The target is a rhodanese domain-containing protein from Ciona.

Target sequence: RESQKISVPELKLLLEKSDPLVIDVRNASEIESSGSIASKRNINIPFIDLDKELCLSNEDFKVKYGVNKPLPDGSDAIFHCMKGGRGSKAVVVAEKQGMEKARNLEGGYSLWSSQ

Starting binder sequence: SREFYESLSEEQRRELRAFIEEIRRFIREQERAGNYRLAEQLRELLRMAINGEHEGLLERIVAIARQVEDEEDRAQLEQLIAMLEMPF

Predicted structure:
């Protein structure tokens, strides 16, 4: 549970050193109005669809999102929403599917964009 | 309940009140439209929010949203989900 969070400074460093998959679980309208995290591998899966979309085969996921699914243990998956609430629940959804190392960006996009 | 509400920060109380008011508005809209099944489901969400039964609340909203075919009603459920950012 403690290991399922990542701070803004930590994510900035991770983006410089590697290529994590950033999964934005906000609604599309929130992204249109507020923007998104700039990274090579950033996708949007609204929270309402998350459990279904994580169950897609890697082939179907790649066709839909243009990237491979996260690693099975979720170690390369960073979930976030606007302020952290949906993101923390997204990690729980992911964990129930075996992604025990998935992490939530603390403070969500709101904190990210303010720093 | 009173115990639950008193344990919240001022910001959490404000967000909870806004969430409750939005559910009430949505219920009134569904009742005016004659959509009494969805209105009843929304009343259950309202009862959970007021009584501090917040464990599973997000999951319940998601389950309702998956059953709703009207895109505007589904979008309103998605808005409720977005308002429920507080981990409480």
């Amino acid at each position: 549970r403690e290991s399922q969070k990542i701070s803004v400074p930590e994510l900035k460093l991770l983006l410089e050193k590697s290529d994590p998959l950033v999964i934005d679980v906000r609604n599309a309208s929130e992204i249109e109005s507020s923007g998104s995290i700039a990274s090579k591998r950033n996708i949007n899966i609204p929270f309402i669809d998350l459990d279904k979309e994580l169950c897609l085969s890697n082939e179907d996921f790649k066709v839909k999102y243009g990237v491979n699914k996260p690693l099975p243990d979720g170690s390369d998956a960073i979930f976030h929403c606007m302020k952290g609430g949906r993101g923390s629940k997204a990690v729980v959804v992911a964990e129930k599917q075996g992604m025990e190392k998935a992490r939530n960006l603390e403070g969500g996009y709101s904190l990210w964009s303010s720093q | 309940s009173r115990e639950f509400y008193e344990s919240l920060s001022e910001e959490q109380r404000r967000e909870l009140r806004a969430f409750i008011e939005e559910i009430r508005r949505f219920i009134r809209e569904q009742e005016r439209a004659g959509n009494y099944r969805l209105a009843e489901q929304l009343r259950e969400l309202l009862r959970m929010a007021i009584n501090g039964e917040h464990e599973g609340l997000l999951e319940r909203i998601v389950a309702i949203a998956r059953q709703v075919e009207d895109e505007e009603d589904r979008a309103q459920l998605e808005q409720l989900i977005a308002m429920l950012e507080m981990p409480f």

Every structure and effect described here is a prediction, and none comes from a binding measurement.

The first mutant, E15D+L58K+E78D, comes out far behind the starting design in the prediction. Originally, binder Glu15 (helix 2) forms a salt bridge with target Lys83, Leu58 (helix 4) rests against target Phe47 and Lys89, and Glu78 (helix 5) meets target Asn27 and Ile48. The mutant has no reliable placement on the target. A lysine beside target Lys89 could be repelled, but the shortened acids may also contribute. The starting design remains the incumbent.

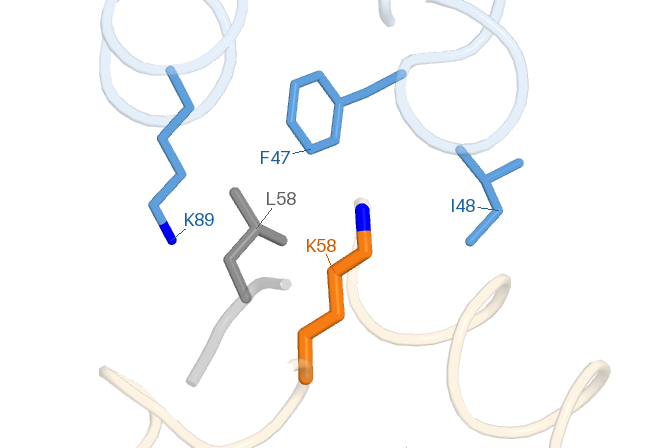
L58K near target Phe47, Ile48 and Lys89, with the old side chain in gray, the new one in orange and target residues in blue. These views use one predicted model apiece and draw its polar contacts as dashes; a bond that most other predictions lack is treated as absent in the text.

With R13K+Q30A+A33Q, predicted binding is essentially unchanged. These helix 2 positions make no lasting contact with the target before or after substitution, which probably explains their tolerance. Elsewhere, binder Glu78 settles against target Asn27 and binder Val62 leaves target Ile48. The incumbent stays.

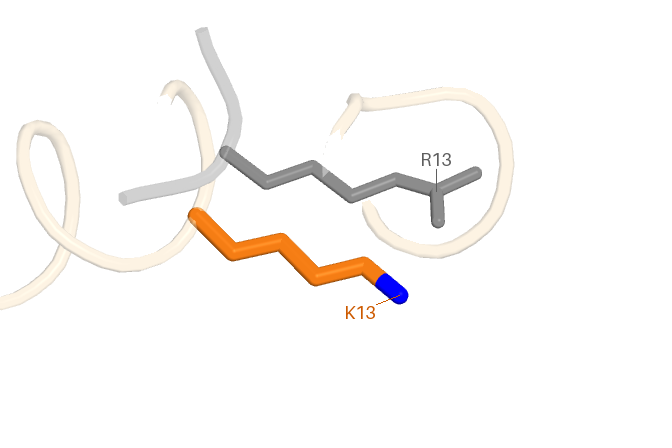
R13K, with no target residue near enough to be drawn.

V62A+E78A+E85D is expected to help greatly and becomes the incumbent. In binder helix 4, Ala62 keeps the valine's contact with target Ile48 but gives up Phe47. In helix 5, Ala78 retains the backbone hydrogen bond to target Asn27.

Asp85, in the binder's C-terminal loop, keeps the glutamate's salt bridge with target Arg86, while its hydrogen bonds shift from the backbone of target Lys83, Gly84 and Gly85 to that of Met82, Lys83 and Arg86. Its own backbone bonds to Gly85. Binder Ile81 also gains target Phe47, and binder Pro87 gains target Gly84. Shorter side chains may allow a closer fit, though this mutant cannot apportion the credit.

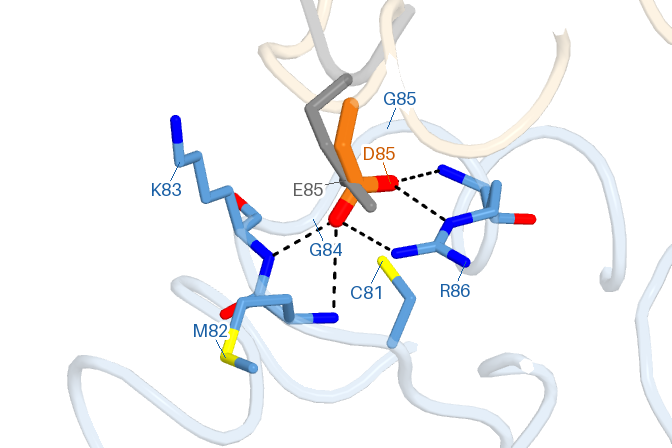
E85D beside the target segment from Cys81 to Arg86.

Predicted binding is stronger with E59L, which is carried forward. This helix 4 substitution trades a salt bridge with target Lys96 for glancing contact with target Phe47, Lys89, Val92 and Val93, and binder Ala62 loosens from target Ile48. The patch is largely nonpolar, so leucine plausibly suits it better than an acid, although such light contact only partly explains the gain.

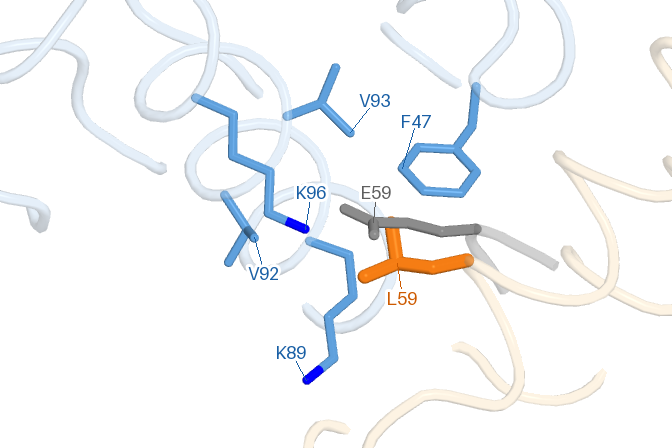
E59L among target Phe47, Lys89, Val92, Val93 and Lys96.

L59E+A62V+D85E, which restores three starting residues, falls far behind the incumbent in the prediction. Binder Glu59 pairs with target Lys89, and Val62 rests on target Phe47. Glu85 still pairs with target Arg86 but lacks the aspartate's hydrogen bond to the Lys83 backbone. The salt bridges from binder Glu11 and Glu15 to target Lys83 disappear, as does binder Leu58's contact with Arg86. The new ion pair evidently does not compensate.

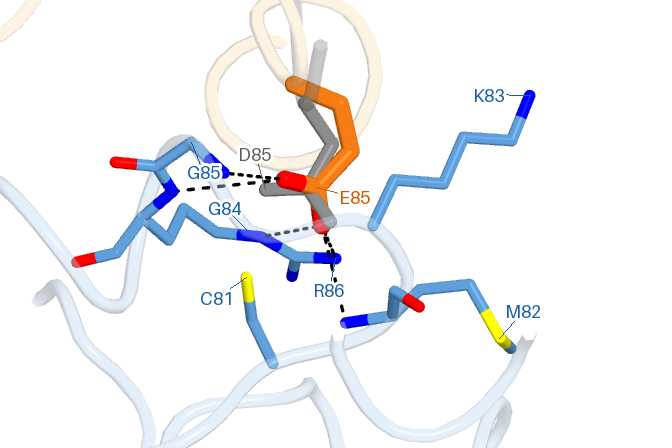
D85E next to target Cys81, Met82, Lys83, Gly84, Gly85 and Arg86.

On its own, D85E is expected to hurt badly. The longer acid keeps the salt bridge with target Arg86, but of its hydrogen bonds to the target backbone only that to Lys83 survives, and it lies near the like charge of target Glu30. Binder Glu11, Glu15 and Met86 all lose target Lys83. With charge unchanged, length is the likely problem: an extra methylene seems hard to fit without disturbing the neighbors.

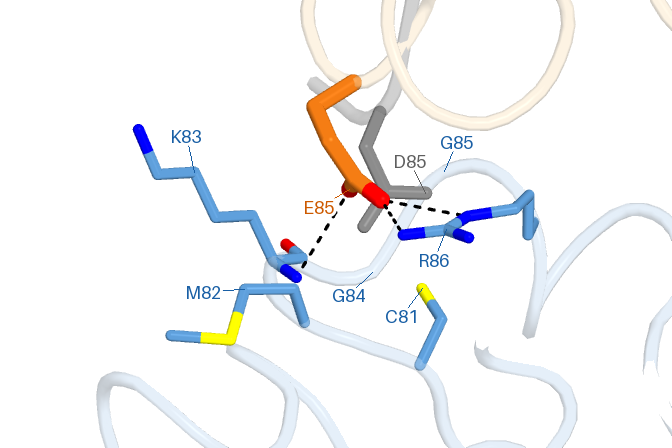
D85E alongside target residues Cys81 through Arg86.

A78E gives weaker predicted binding. The glutamate lies against target Asn27 and Ile48 but loses the alanine's backbone hydrogen bond to Asn27, and binder Ile81, a turn further along helix 5, comes off Ile48. A large charged side chain probably crowds this partly nonpolar spot, so Ala78 is kept.

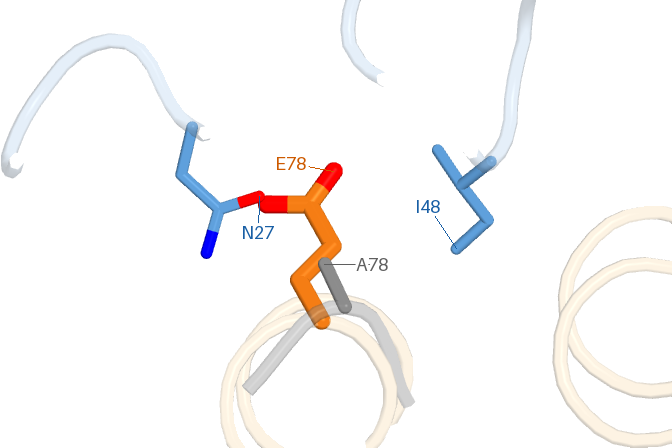
A78E with target Asn27 and Ile48.

The mutant E15N+D85E+M86E comes out behind in the prediction. Binder Asn15 cannot form the salt bridge with target Lys83, and binder Glu11 loses its own, while Glu86 replaces the methionine's packing on that lysine with an ion pair. Glu85 here keeps extensive hydrogen bonding to the target backbone, but binder Ile81 leaves target Phe47 and Ile48. Glutamate can apparently occupy the site, perhaps at the expense of packing nearby.

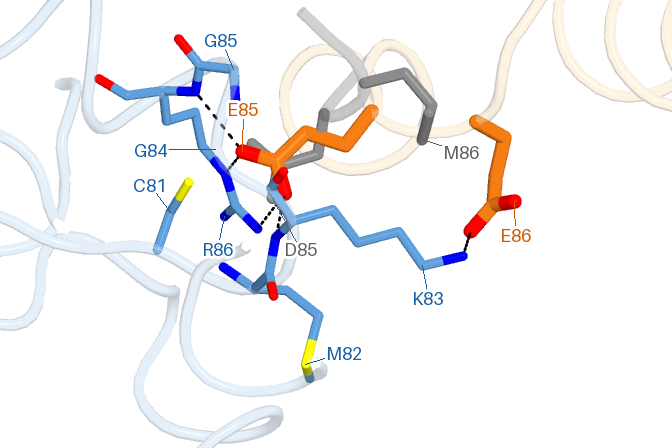
D85E and M86E by the target stretch from Cys81 to Arg86.

E55Q is expected neither to help nor to hurt, and the incumbent stands. In the loop before helix 4, binder Glu55 has a salt bridge and a backbone hydrogen bond with target Lys89. Glutamine keeps the backbone bond and replaces the ion pair with a neutral hydrogen bond, suggesting that the charge is dispensable.

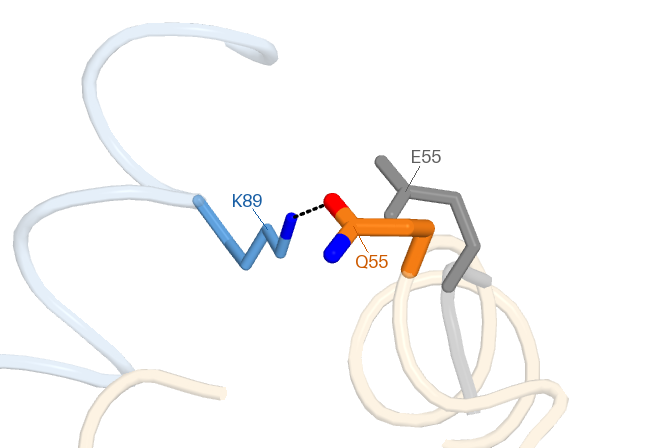
E55Q and target Lys89.

For A78S+D85K+M86E, predicted binding is much weaker. No dependable pose emerges to compare with the incumbent, where binder Ala78 meets target Asn27 and Ile48 and binder Met86 lies on target Lys83. Lys85 is the main suspect, because it brings positive charge toward target Arg86 and cannot accept hydrogen bonds as aspartate does, but its effect is not isolated.

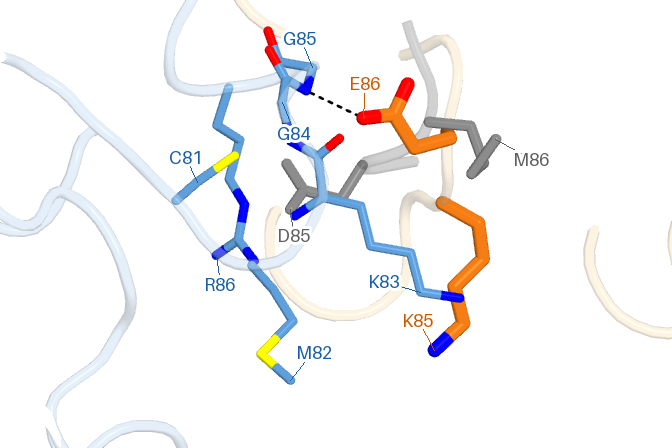
D85K and M86E, shown with target Cys81 through Arg86.

E15L+I81M+A82L comes out level with the incumbent in the prediction and is not adopted. Binder Leu15 loses the salt bridge with target Lys83. In helix 5, Met81 keeps target Phe47 and Ile48 but releases Arg86, while Leu82 presses on target Glu30 and Arg86, which alanine only grazes. Binder Arg66 gains packing on target Asp51, whereas binder Glu11 and Asp85 lose contacts with Lys83 and Ala78 loses its bond to Asn27. Gains and losses may cancel.

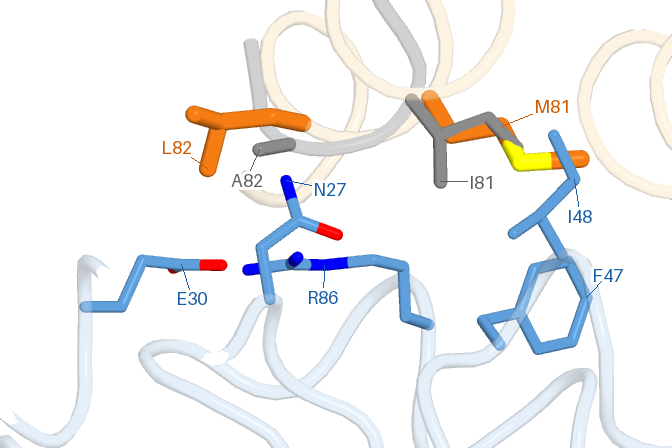
I81M and A82L near target Asn27, Glu30, Phe47, Ile48 and Arg86.

Q79K leaves predicted binding about the same. Both glutamine and lysine merely brush target Asn27 from helix 5, so the added charge seems to have little to act on. Gln79 stays.

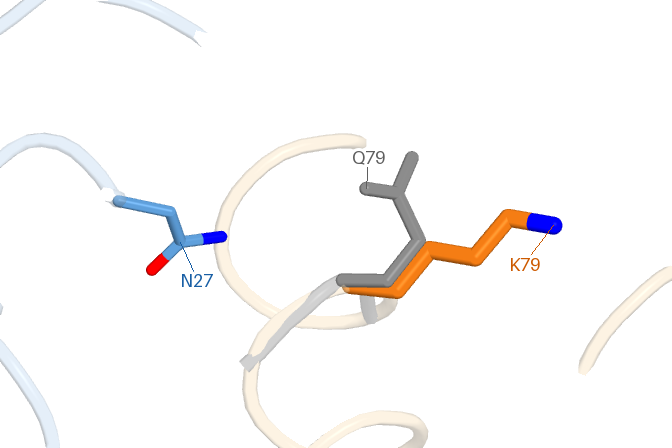
Q79K beside target Asn27.

A62V alone makes no real difference to the prediction and is not kept. Where alanine skims target Phe47 and Ile48, valine sits against Phe47, as binder Leu59 now does too. Either small nonpolar residue seems to serve, which suggests that the earlier gain from V62A+E78A+E85D came mainly from the other substitutions.

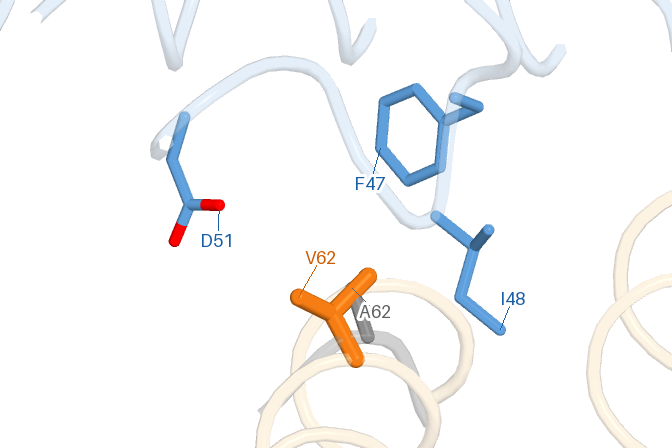
A62V with target Phe47, Ile48 and Asp51.

E11M+L58I+D85N is expected to hurt severely. The mutant finds no convincing position on the target. It removes the helix 2 acid, Glu11, that pairs with target Lys83, reshapes binder Leu58 where it lies on target Arg86 and Lys89, and neutralizes binder Asp85. Asparagine matches aspartate in size but cannot form a salt bridge with Arg86, a plausible cause that cannot be separated from the others.

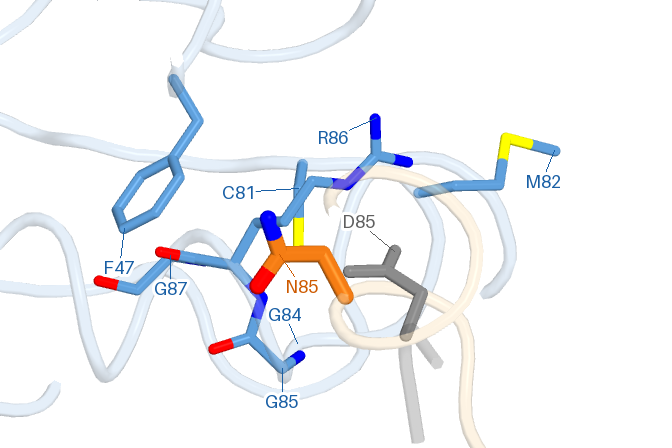
D85N, laid onto the incumbent's pose, with target Phe47, Cys81, Met82 and Gly84 through Gly87.

Predicted binding is far weaker with P87V. Binder Pro87, in the C-terminal loop, rests on target Gly84, whereas valine has no persistent contact. The salt bridges from binder Glu11 and Glu15 to target Lys83 also go, along with binder Ile81's packing on target Ile48. Proline restricts the backbone, so these distant losses may mean that it helps set the loop's shape and the binder's orientation.

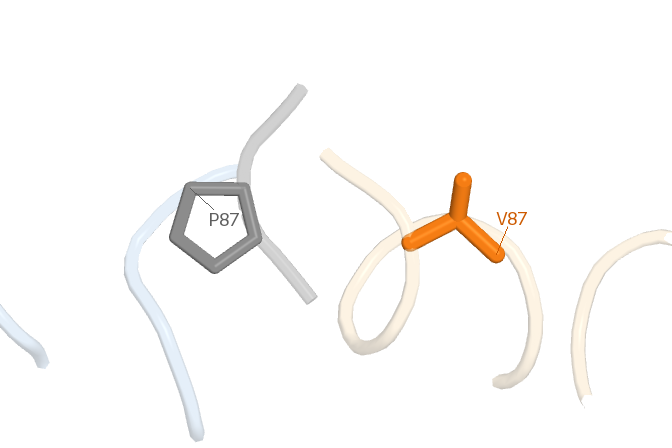
P87V, with the old binder laid onto the new pose and no target residue close enough to draw.

By itself, A82L comes out far behind in the prediction. Leucine leans on target Glu30, while binder Asp85 loses target Cys81 and ends up near Glu30's negative charge. Binder Ala78 loses its bond to target Asn27 and Glu15 its bridge to target Lys83, although Leu59 gains target Val92. The bulk seems to displace Asp85. The same leucine is tolerated in E15L+I81M+A82L, so its cost depends on context, possibly on the neighboring residue 81.

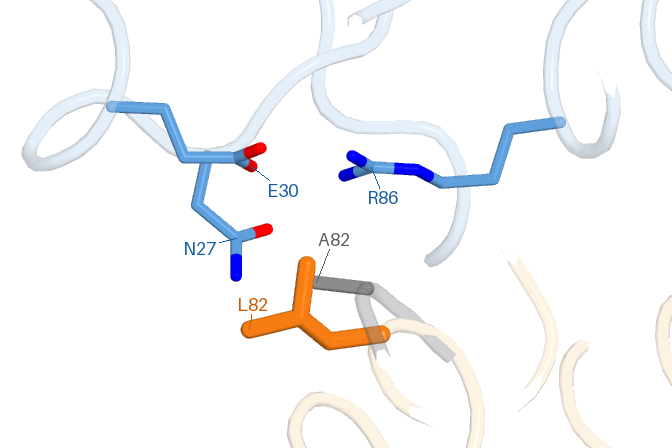
A82L among target Asn27, Glu30 and Arg86.

H54P+A78E+D85E yields much weaker predicted binding. Binder loop position 54 stays clear of the target as either residue, and Glu78 touches target Asn27 and Ile48 with the backbone bond intact. Glu85 keeps only packing on target Lys83 and a bond between its backbone and that of Gly85, losing the Arg86 salt bridge. Binder Glu15 also lets go of Lys83. The result fits the costs of A78E and D85E individually and says little about the proline.

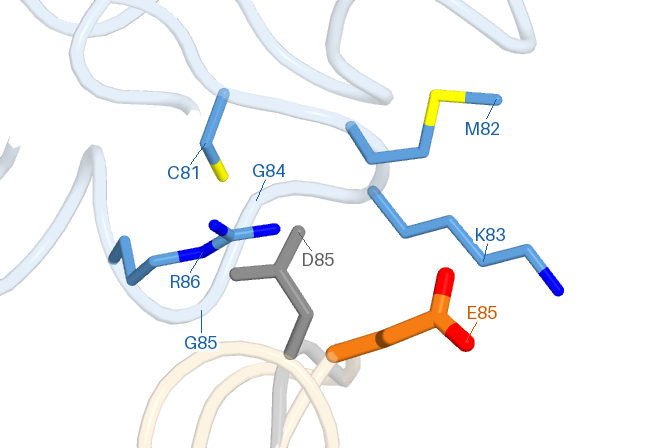
D85E against target residues Cys81 to Arg86.

A82K is expected to hurt, and Ala82 is retained. Lysine lies against target Glu30 and Arg86, which alanine scarcely reaches, but forms no salt bridge with Glu30. Its bulk, or its charge near Arg86, may be responsible, though the contacts do not settle the matter.

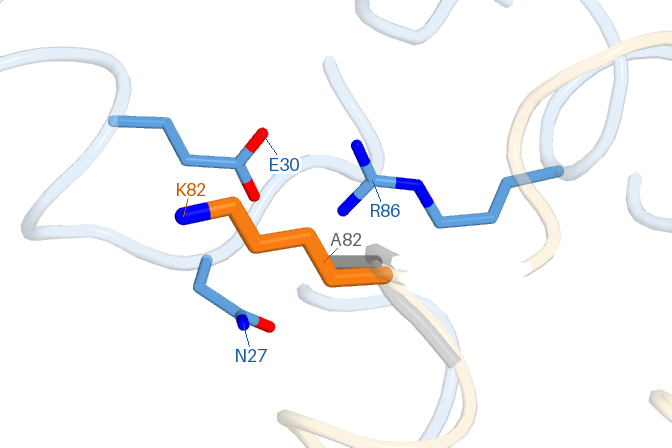
A82K near target Asn27, Glu30 and Arg86.

The best design overall carries E59L+V62A+E78A+E85D. Its predicted binding is far stronger than that of the starting design, and its interface is modelled with confidence.

Final binder sequence: SREFYESLSEEQRRELRAFIEEIRRFIREQERAGNYRLAEQLRELLRMAINGEHEGLLLRIAAIARQVEDEEDRAQLAQLIAMLDMPF

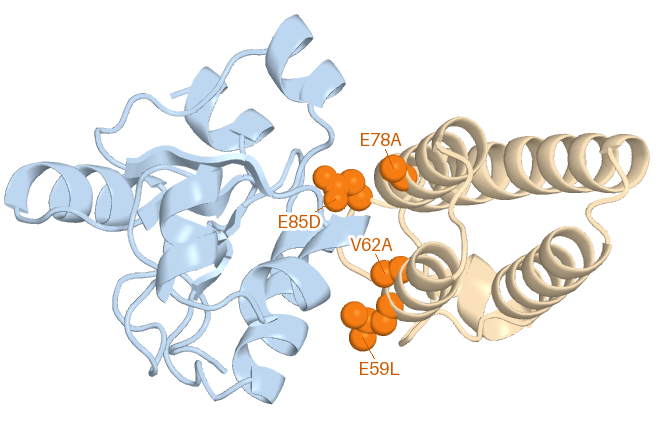
The final complex, with the target in pale blue, the binder in pale orange and side chains that differ from the start as orange spheres.

Above all, the predictions favor a short acid at binder position 85, where aspartate accepts hydrogen bonds from the backbone of target Met82, Lys83 and Arg86 and pairs with the Arg86 side chain. They also favor proline at binder position 87, against target Gly84, and alanine at 78 and 82, where helix 5 approaches target Asn27 and Glu30.

Nonpolar side chains suit the surface around target Phe47 and Ile48. Binder Ala65 and Ile81 cover it, with Leu58 nearby on target Arg86 and Lys89. Leucine is preferred to glutamate at 59, and alanine or valine serves at 62. Around this core, binder Glu11 and Glu15 pair with target Lys83, Glu55 with Lys89, Arg66 with Asp51 and Arg74 with Asp49. The Glu55 charge appears optional, the Lys83 bridges can be lost without a net cost in one combination, and the arginines are untested.

The changes to avoid, on these predictions, are glutamate at binder positions 85 or 78, valine in place of Pro87, and leucine or lysine at 82 without accompanying changes. Removing or reversing the charge at 85 and altering Leu58 also look risky, although the evidence for these comes only from combined substitutions.